The target is a bacterial DUF86 domain-containing protein.

Target sequence: MSRDESYLLDIAKFCRTILRLTENMTQADFEGDERTQLAVLYEITIIGEVVKRLSSEFCDRHSAVEWRQIAGMRDRLIHDYDEVKLDLVWQVVQTNIPELLEYIIPLLPERSPGG

Starting binder sequence: NEVAKEYEKKIEEAKAKGADDKVVAVAVKIKRNPELSDDDKKRLLRLILEFLYDQAKKHRDDPEAFDYLRRVLKYLAEKAKNEEGREWLKELEQ

This is the structural model for those sequences.
């Protein structure tokens, strides 16, 4: 398993965690749930850190994904003075996270029947 | 439908450039787009599956590229339950 494949497994895990954390929530539910907001922002931060470790070769081959934007996503979600843009975080959860996850699923290493 | 025509244009542009990753990214967006009818989604995904099949045939001698394209074709054909995609996959796996 390549290092990029290992990073993709991590990214998929964190995407799935975000989706589980927000499962069955409306936007109003999310905006009223500070615990979930902080957990989602943490997972977004970790996804960005793992994305920074992807090889340039991999990112160039998959340039349809905005890897640099994902890497800086947490900073774009916070206003000056450390205020969280909750409507934008919600948009990321509802659009960008599922799209990223679905894009990388076929790229994940296949499970070996013998191992 | 103007949205469907926009996606069709994006698919054709990516096909002309051989940009496999862009076609895959478009497929992900098409599947999730509520403005597209089910018929439009099926038609657009069929265009993508055909392209992926052609690209996989072109890259048979590049194991990394071939394996990627085969796995994407398999994933999308299964999710769309597309018979032509399943047949193309069978041909690639001969």
């Amino acid at each position: 398993m390549s290092r990029d494949e290992s990073y993709l497994l991590d990214i998929a895990k964190f995407c799935r965690t975000i989706l589980r954390l927000t499962e069955n929530m409306t936007q109003a539910d999310f905006e009223g749930d500070e615990r979930t907001q902080l957990a989602v922002l943490y997972e977004i931060t970790i996804i960005g850190e793992v994305v920074k470790r992807l090889s340039s070769e991999f990112c160039d081959r998959h340039s349809a994904v905005e890897w640099r934007q994902i890497a800086g996503m947490r900073d774009r979600l916070i206003h000056d003075y450390d205020e969280v843009k909750l409507d934008l975080v919600w948009q990321v959860v509802q659009t960008n996270i599922p799209e990223l996850l679905e894009y990388i699923i076929p790229l994940l290493p296949e499970r070996s029947p013998g191992g | 439908n103007e949205v469907a025509k926009e996606y069709e244009k994006k698919i054709e542009e990516a096909k002309a450039k051989g940009a496999d990753d862009k076609v895959v990214a478009v497929a992900v967006k098409i599947k999730r787009n509520p403005e597209l009818s089910d018929d439009d989604k099926k038609r657009l995904l069929r265009l993508i599956l055909e392209f992926l099949y052609d690209q996989a045939k072109k890259h048979r001698d590049d194991p990394e590229a071939f394996d990627y394209l085969r796995r994407v074709l398999k994933y999308l054909a299964e999710k769309a339950k597309n018979e032509e995609g399943r047949e193309w996959l069978k041909e690639l796996e001969q």

Every structure and every change in binding described here is a computational prediction, and none has been observed in an experiment.

We begin with K79Y. K79 sits in the binder's fourth helix and only grazes the target's E102. In the event of K79Y, affinity for the target is predicted to fall sharply. The mutant cannot be placed reliably on the target, so we have no new contacts to inspect. Perhaps a flexible positive side chain suits the neighbourhood of that glutamate better than a bulky ring does. The starting design remains our reference, the design we edit and compare against.

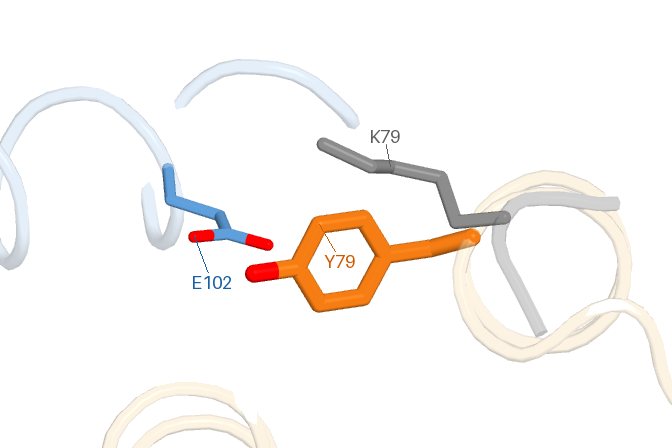
K79Y near the target's E102, overlaid on the earlier design's pose, with the old side chain in gray, the new one in orange and target residues in blue. Dashes in these pictures mark polar contacts in a single prediction; the text counts only contacts that most of the models share.

Next is Y68T, in the same helix. The tyrosine lies against the target's R61, H62 and L107. The Y68T form of the binder is predicted to grip the target more tightly. Yet the threonine does little more than brush L107, so we have given up contacts and come out ahead. One reading is that the large ring crowds this spot, and a smaller side chain lets the rest of the binder settle. Y68T becomes the reference.

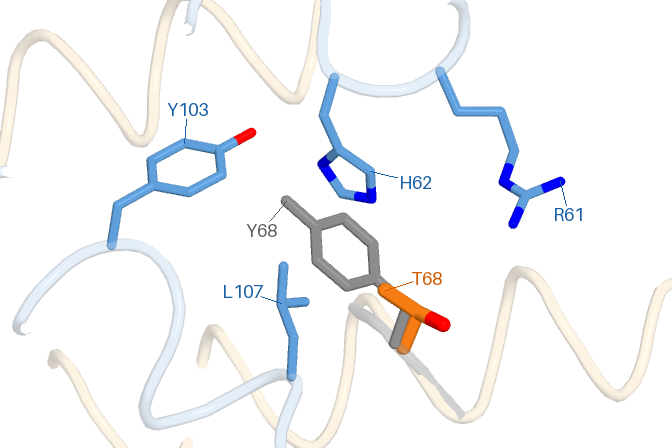
Y68T with the target's R61, H62, Y103 and L107.

Now we move to the binder's second helix for D21E, V28T and R32P together. D21 rests against the target's H62 and A64 and hydrogen-bonds to S63 and to the backbone of S63 and A64. V28 leans on the target's E99 and E102, while R32 lies along P98 and bonds to the backbone of Q94. Predicted binding after these edits: greatly reduced. No dependable complex emerges. Proline is a natural suspect, since it disrupts helices and cannot make arginine's hydrogen bond, but the longer acid or the more polar threonine could also be responsible. We keep the reference.

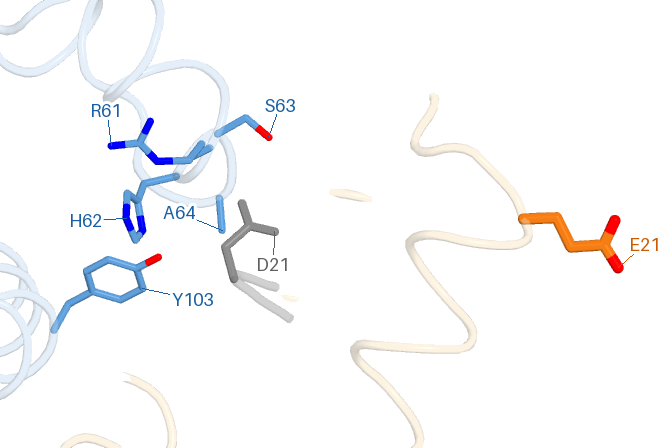
D21E, overlaid on the earlier design's pose, with the target's R61, H62, S63, A64 and Y103.

Take D21Y on its own, replacing that same aspartate beside the target's H62, S63 and A64. In the prediction, D21Y appears highly detrimental to binding. The mutant's position on the target is again uncertain. A short carboxylate is well suited to accepting hydrogen bonds from the backbone of an exposed loop, and a tyrosine probably cannot do that job in the same space. D21 stays.

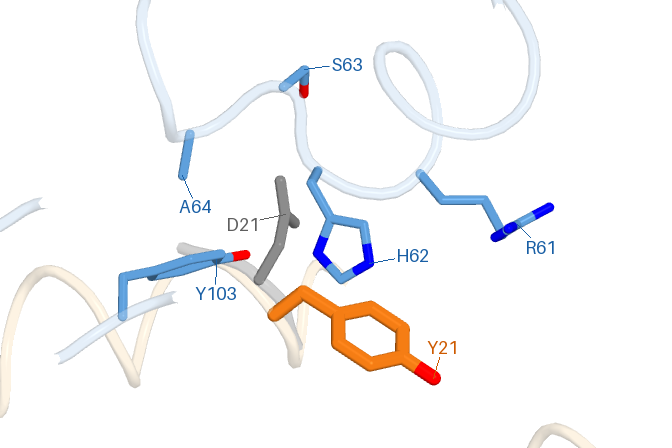
D21Y, overlaid on the earlier design's pose, with the target's R61, H62, S63, A64 and Y103.

N1S changes the binder's very first residue, which has no lasting contact with the target. The N1S mutant is expected to show stronger binding than the reference. The serine makes no lasting contact either, so the interface offers no explanation. We carry N1S forward.

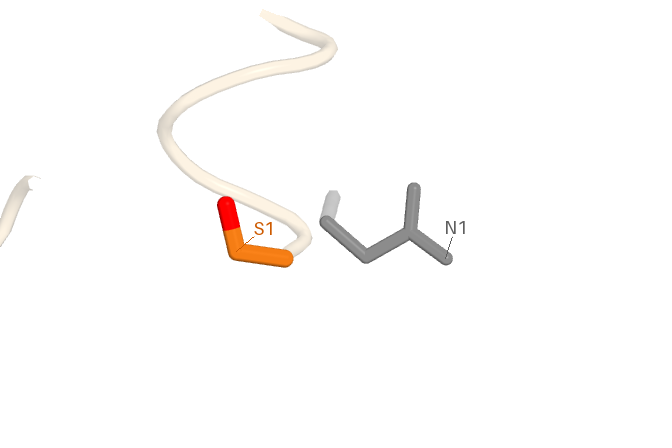
N1S, with no target residue near enough to be drawn.

The next mutant combines A19R, A25L and V72S. A19 is in a binder loop and does not engage the target. A25, in the second helix, touches the target's Y103, and V72, in the fourth, sits against P106. For this binder, the combination is predicted to help binding a great deal.

R19 now hydrogen-bonds to the target's S63, L25 reaches A64 as well as Y103, and S72 only skims P106. The neighbours adjust too. The binder's R71 gains contact with the target's L107 and a hydrogen bond to its backbone. Meanwhile, the binder's D21 gives up a bond to S63 while keeping its hold on the loop's backbone, and V28 leaves Y103. Plausibly the leucine fills space that alanine left empty, the arginine secures the loop, and the serine lets its helix sit differently. We cannot assign the credit among them, and all three enter the reference.

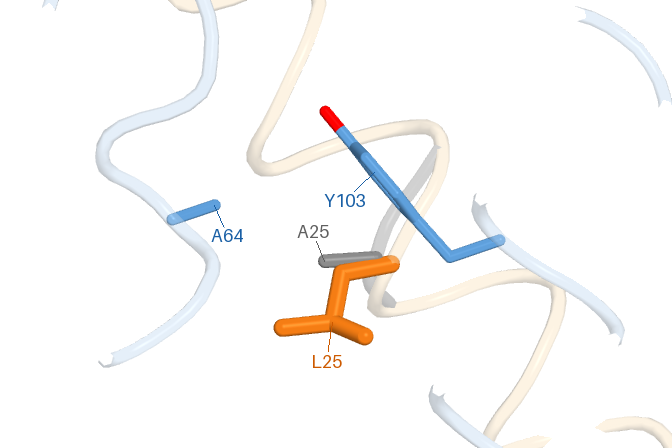
A25L with the target's A64 and Y103.

Now consider V24I, in the second helix, where the valine nestles against the target's Y103. With V24I, predicted affinity for the target decreases. The isoleucine still meets Y103 and finds no new partner, while the binder's R71 stops resting against L107. The extra carbon may nudge the binder slightly out of place, though that is a guess. We keep the valine.

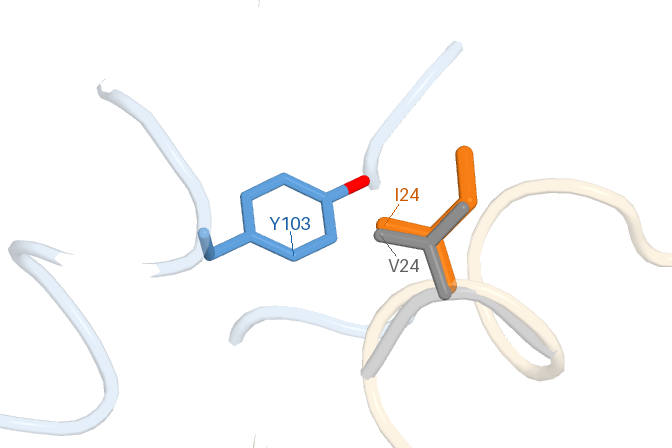
V24I with the target's Y103.

Here is V24I again, this time with V26L and K90R. V24 has its contact with the target's Y103, whereas V26, in the second helix, and K90, in the fifth, have no regular partner on the target. This form of the binder is modelled as gripping the target about as tightly as the reference. I24 still touches Y103, L26 and R90 stay out of the interface, and the binder's R71 loses its bond to the L107 backbone. So any cost of isoleucine seems to depend on context, and the contacts do not tell us what offsets it here. The reference is unchanged.

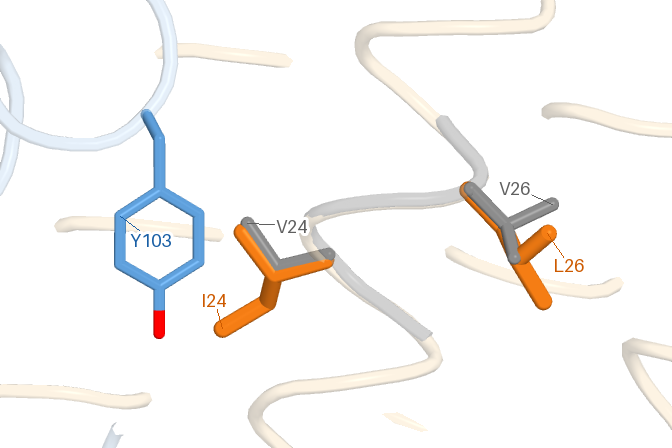
V24I and V26L with the target's Y103.

We turn to L25Y, K31H and R71F. The binder's L25 touches the target's A64 and Y103, and its K31 forms a salt bridge with E102. R71 lies along the target's P106 and L107 and hydrogen-bonds to the backbone of P106, L107 and L108. Computed binding after these edits: much weaker. There is no trustworthy arrangement to examine. Backbone carbonyls at the end of a helix are good partners for arginine, and phenylalanine has no hydrogen bond to offer them. But histidine is also a short, mostly neutral substitute for lysine, and tyrosine may be too large at 25, so the cause is open. None of these edits is kept.

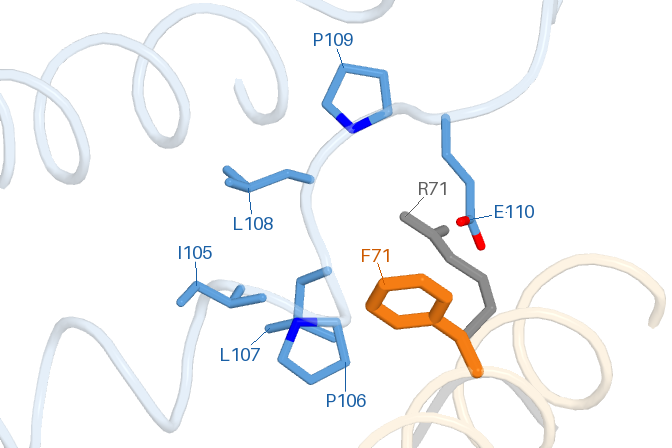
R71F, overlaid on the earlier design's pose, with the target's I105, P106, L107, L108, P109 and E110.

Next come R19A, T68R and Y75F. The binder's R19 bonds to the target's S63, and T68 lightly touches H62 and L107. Y75, in the fourth helix, covers the target's I105 and P106 and, in this reference, hydrogen-bonds to E102. In the model, this set appears severely detrimental to binding. The mutant finds no convincing place on the target. It removes the hydrogen-bonding groups at 19 and 75 and puts a long positive side chain near the target's R61, and any of these could hurt. We stay with the reference.

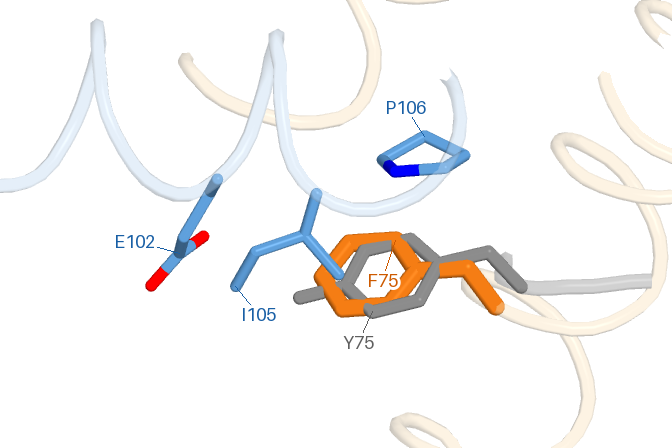
Y75F with the target's E102, I105 and P106.

Now pair Y75F with L25I and D67N. Again the binder's Y75 meets the target's E102, I105 and P106, and L25 meets A64 and Y103. D67, in the fourth helix, makes no consistent contact. This mutant is expected to show far weaker binding than the reference.

Here we do have a complex to look at. I25 keeps the leucine's partners, and N67 remains uninvolved. F75 still lies against E102, I105 and P106, but without a hydroxyl it cannot bond to E102. The binder's R71 also loses both its contact and its bond with L107. Both mutants carrying Y75F fare badly, which suggests that the hydroxyl matters, although neither tests it alone. These edits are dropped.

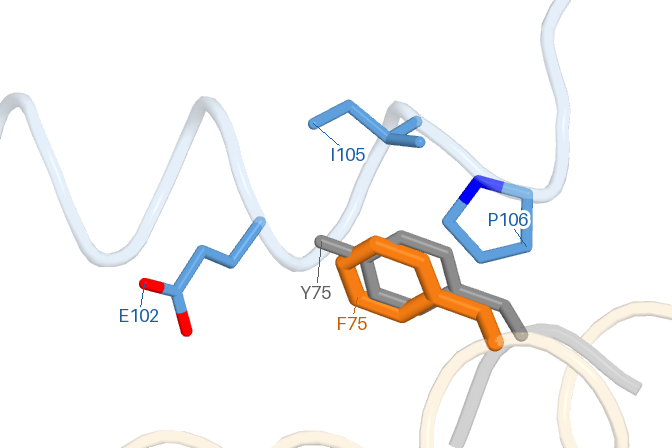
Y75F with the target's E102, I105 and P106.

K42R is in the binder's third helix, where the lysine does not engage the target. For this binder, K42R is predicted to be essentially binding-neutral. The arginine also stays clear, and it preserves the charge. Notice that the binder's R71 loses its bond to the L107 backbone here too, so that particular bond seems dispensable. The reference stands.

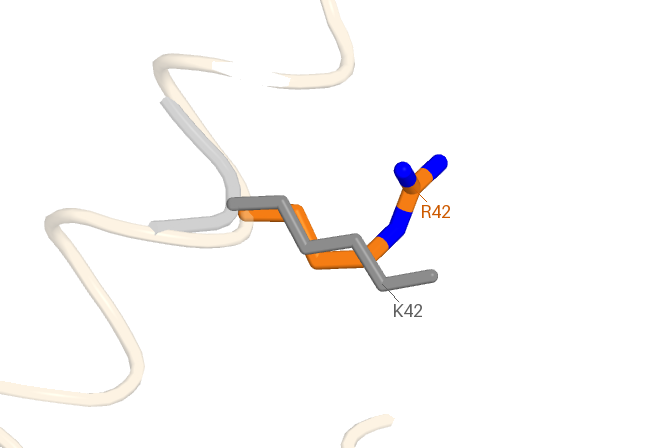
K42R, with no target residue near enough to be drawn.

Let us look at R32P, E64S and K79I. The binder's R32 contacts the target's Q94 and P98, its E64, in the fourth helix, forms a salt bridge with R61, and its K79 just reaches E102. In the event of these edits, affinity is predicted to drop steeply. The model cannot settle on a bound arrangement. We have put proline into a helix again, removed a salt bridge and taken a positive charge away from beside a glutamate. Each is a plausible cause, and we keep none of them.

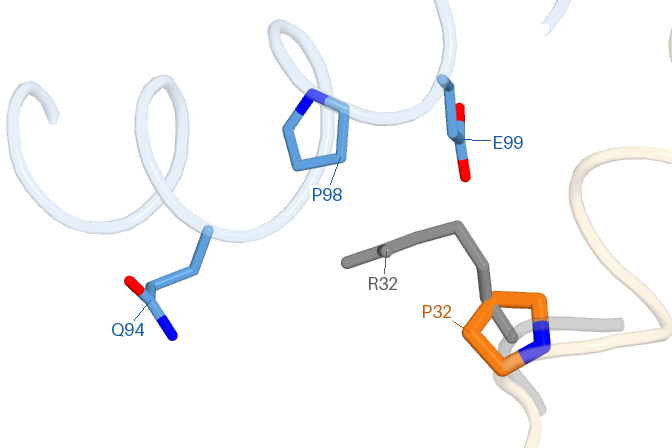
R32P, overlaid on the earlier design's pose, with the target's Q94, P98 and E99.

E2R reverses a charge in the binder's first helix, at a residue with no persistent target contact. The E2R form is predicted to grip the target about as tightly as the reference. The arginine finds no partner on the target either, which is probably why the reversal matters so little. We do not adopt it.

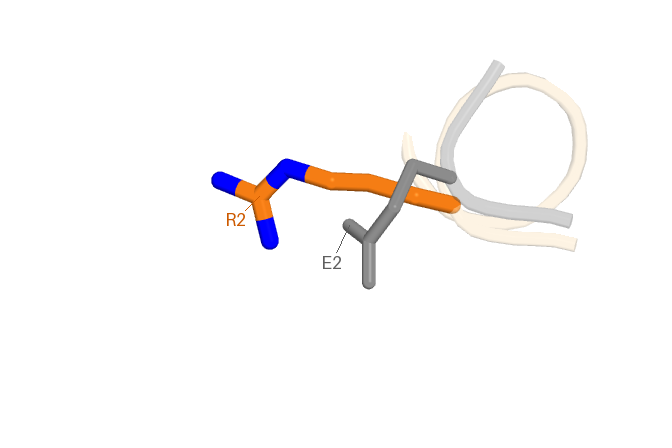
E2R, with no target residue near enough to be drawn.

Back in the fourth helix, we have R71Y, S72T and Y75M. The binder's R71 holds the target's backbone from P106 to L108, S72 grazes P106, and Y75 covers I105 and P106 while bonding to E102. Predicted binding after these edits: drastically reduced. No reliable complex is obtained. Tyrosine is unlikely to reproduce arginine's spread of hydrogen bonds, and methionine has neither the ring nor the hydroxyl of Y75, though we cannot separate these effects from that of S72T. The reference is retained.

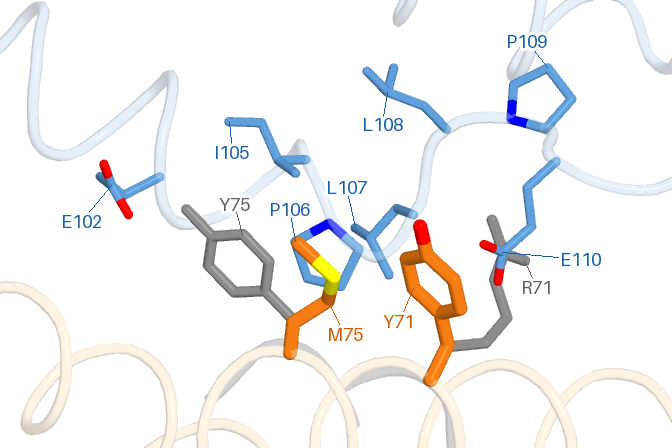
R71Y and Y75M, overlaid on the earlier design's pose, with the target's E102, I105, P106, L107, L108, P109 and E110.

H59F lies in the binder's third helix, and the histidine has no sustained contact with the target. Computationally, H59F appears strongly detrimental to binding. The phenylalanine does not engage the target either, so the contacts leave this unexplained. An effect on the binder's own fold is possible. H59 stays.

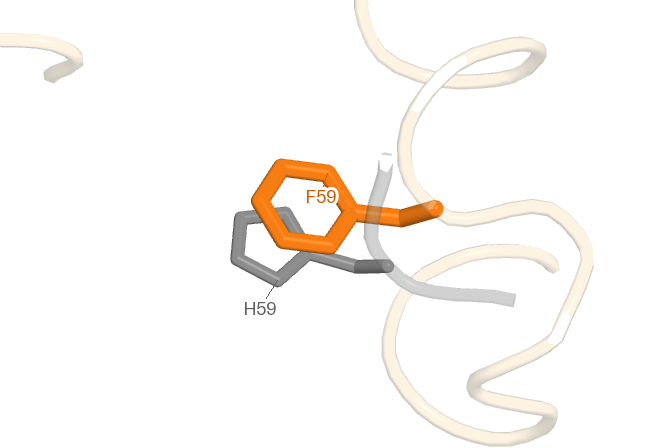
H59F, with no target residue near enough to be drawn.

The best design overall therefore carries N1S, A19R, A25L, Y68T and V72S. Its interface is modelled with confidence, and it is predicted to bind far better than the starting design.

Final binder sequence: SEVAKEYEKKIEEAKAKGRDDKVVLVAVKIKRNPELSDDDKKRLLRLILEFLYDQAKKHRDDPEAFDTLRRSLKYLAEKAKNEEGREWLKELEQ

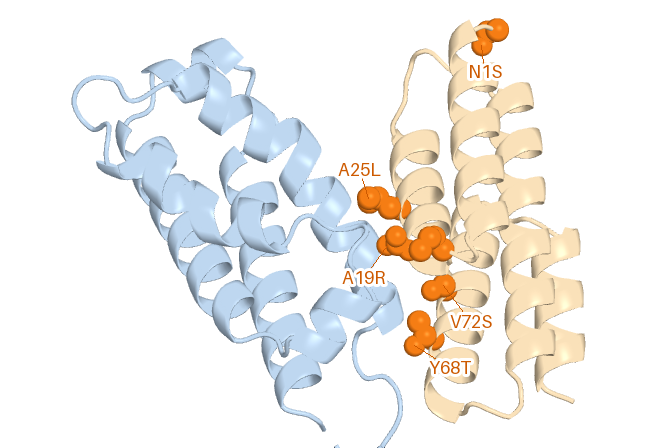
The whole final complex, with the target in pale blue, the binder in pale orange and the side chains that differ from the start as orange spheres.

So what does this target want from a binder? At its H62 to A64 loop, the predictions favor a short hydrogen-bond acceptor, the binder's D21, with R19 reaching S63. Around the target's Y103, they favor modest hydrophobic side chains, valine at binder position 24 and leucine at 25. The target's charged residues are met by opposite charges: E99 by the binder's K29, E102 by K31, and R61 by E64. The binder's V28 lies against E99 and E102, and R32 reaches Q94 and P98. At the far end of that target helix, the favored design uses R71 to bond to the backbone from P106 to L108, and Y75 to cover I105 and P106 while offering a hydroxyl to E102. It keeps the nearby binder positions 68 and 72 small and polar.

The predictions argue against tyrosine at binder positions 21 and 79, against phenylalanine at 59 even though it makes no target contact, and mildly against isoleucine at 24. On the evidence of combined edits only, they also discourage proline at 32, an aromatic ring in place of R71, and the loss of the Y75 hydroxyl.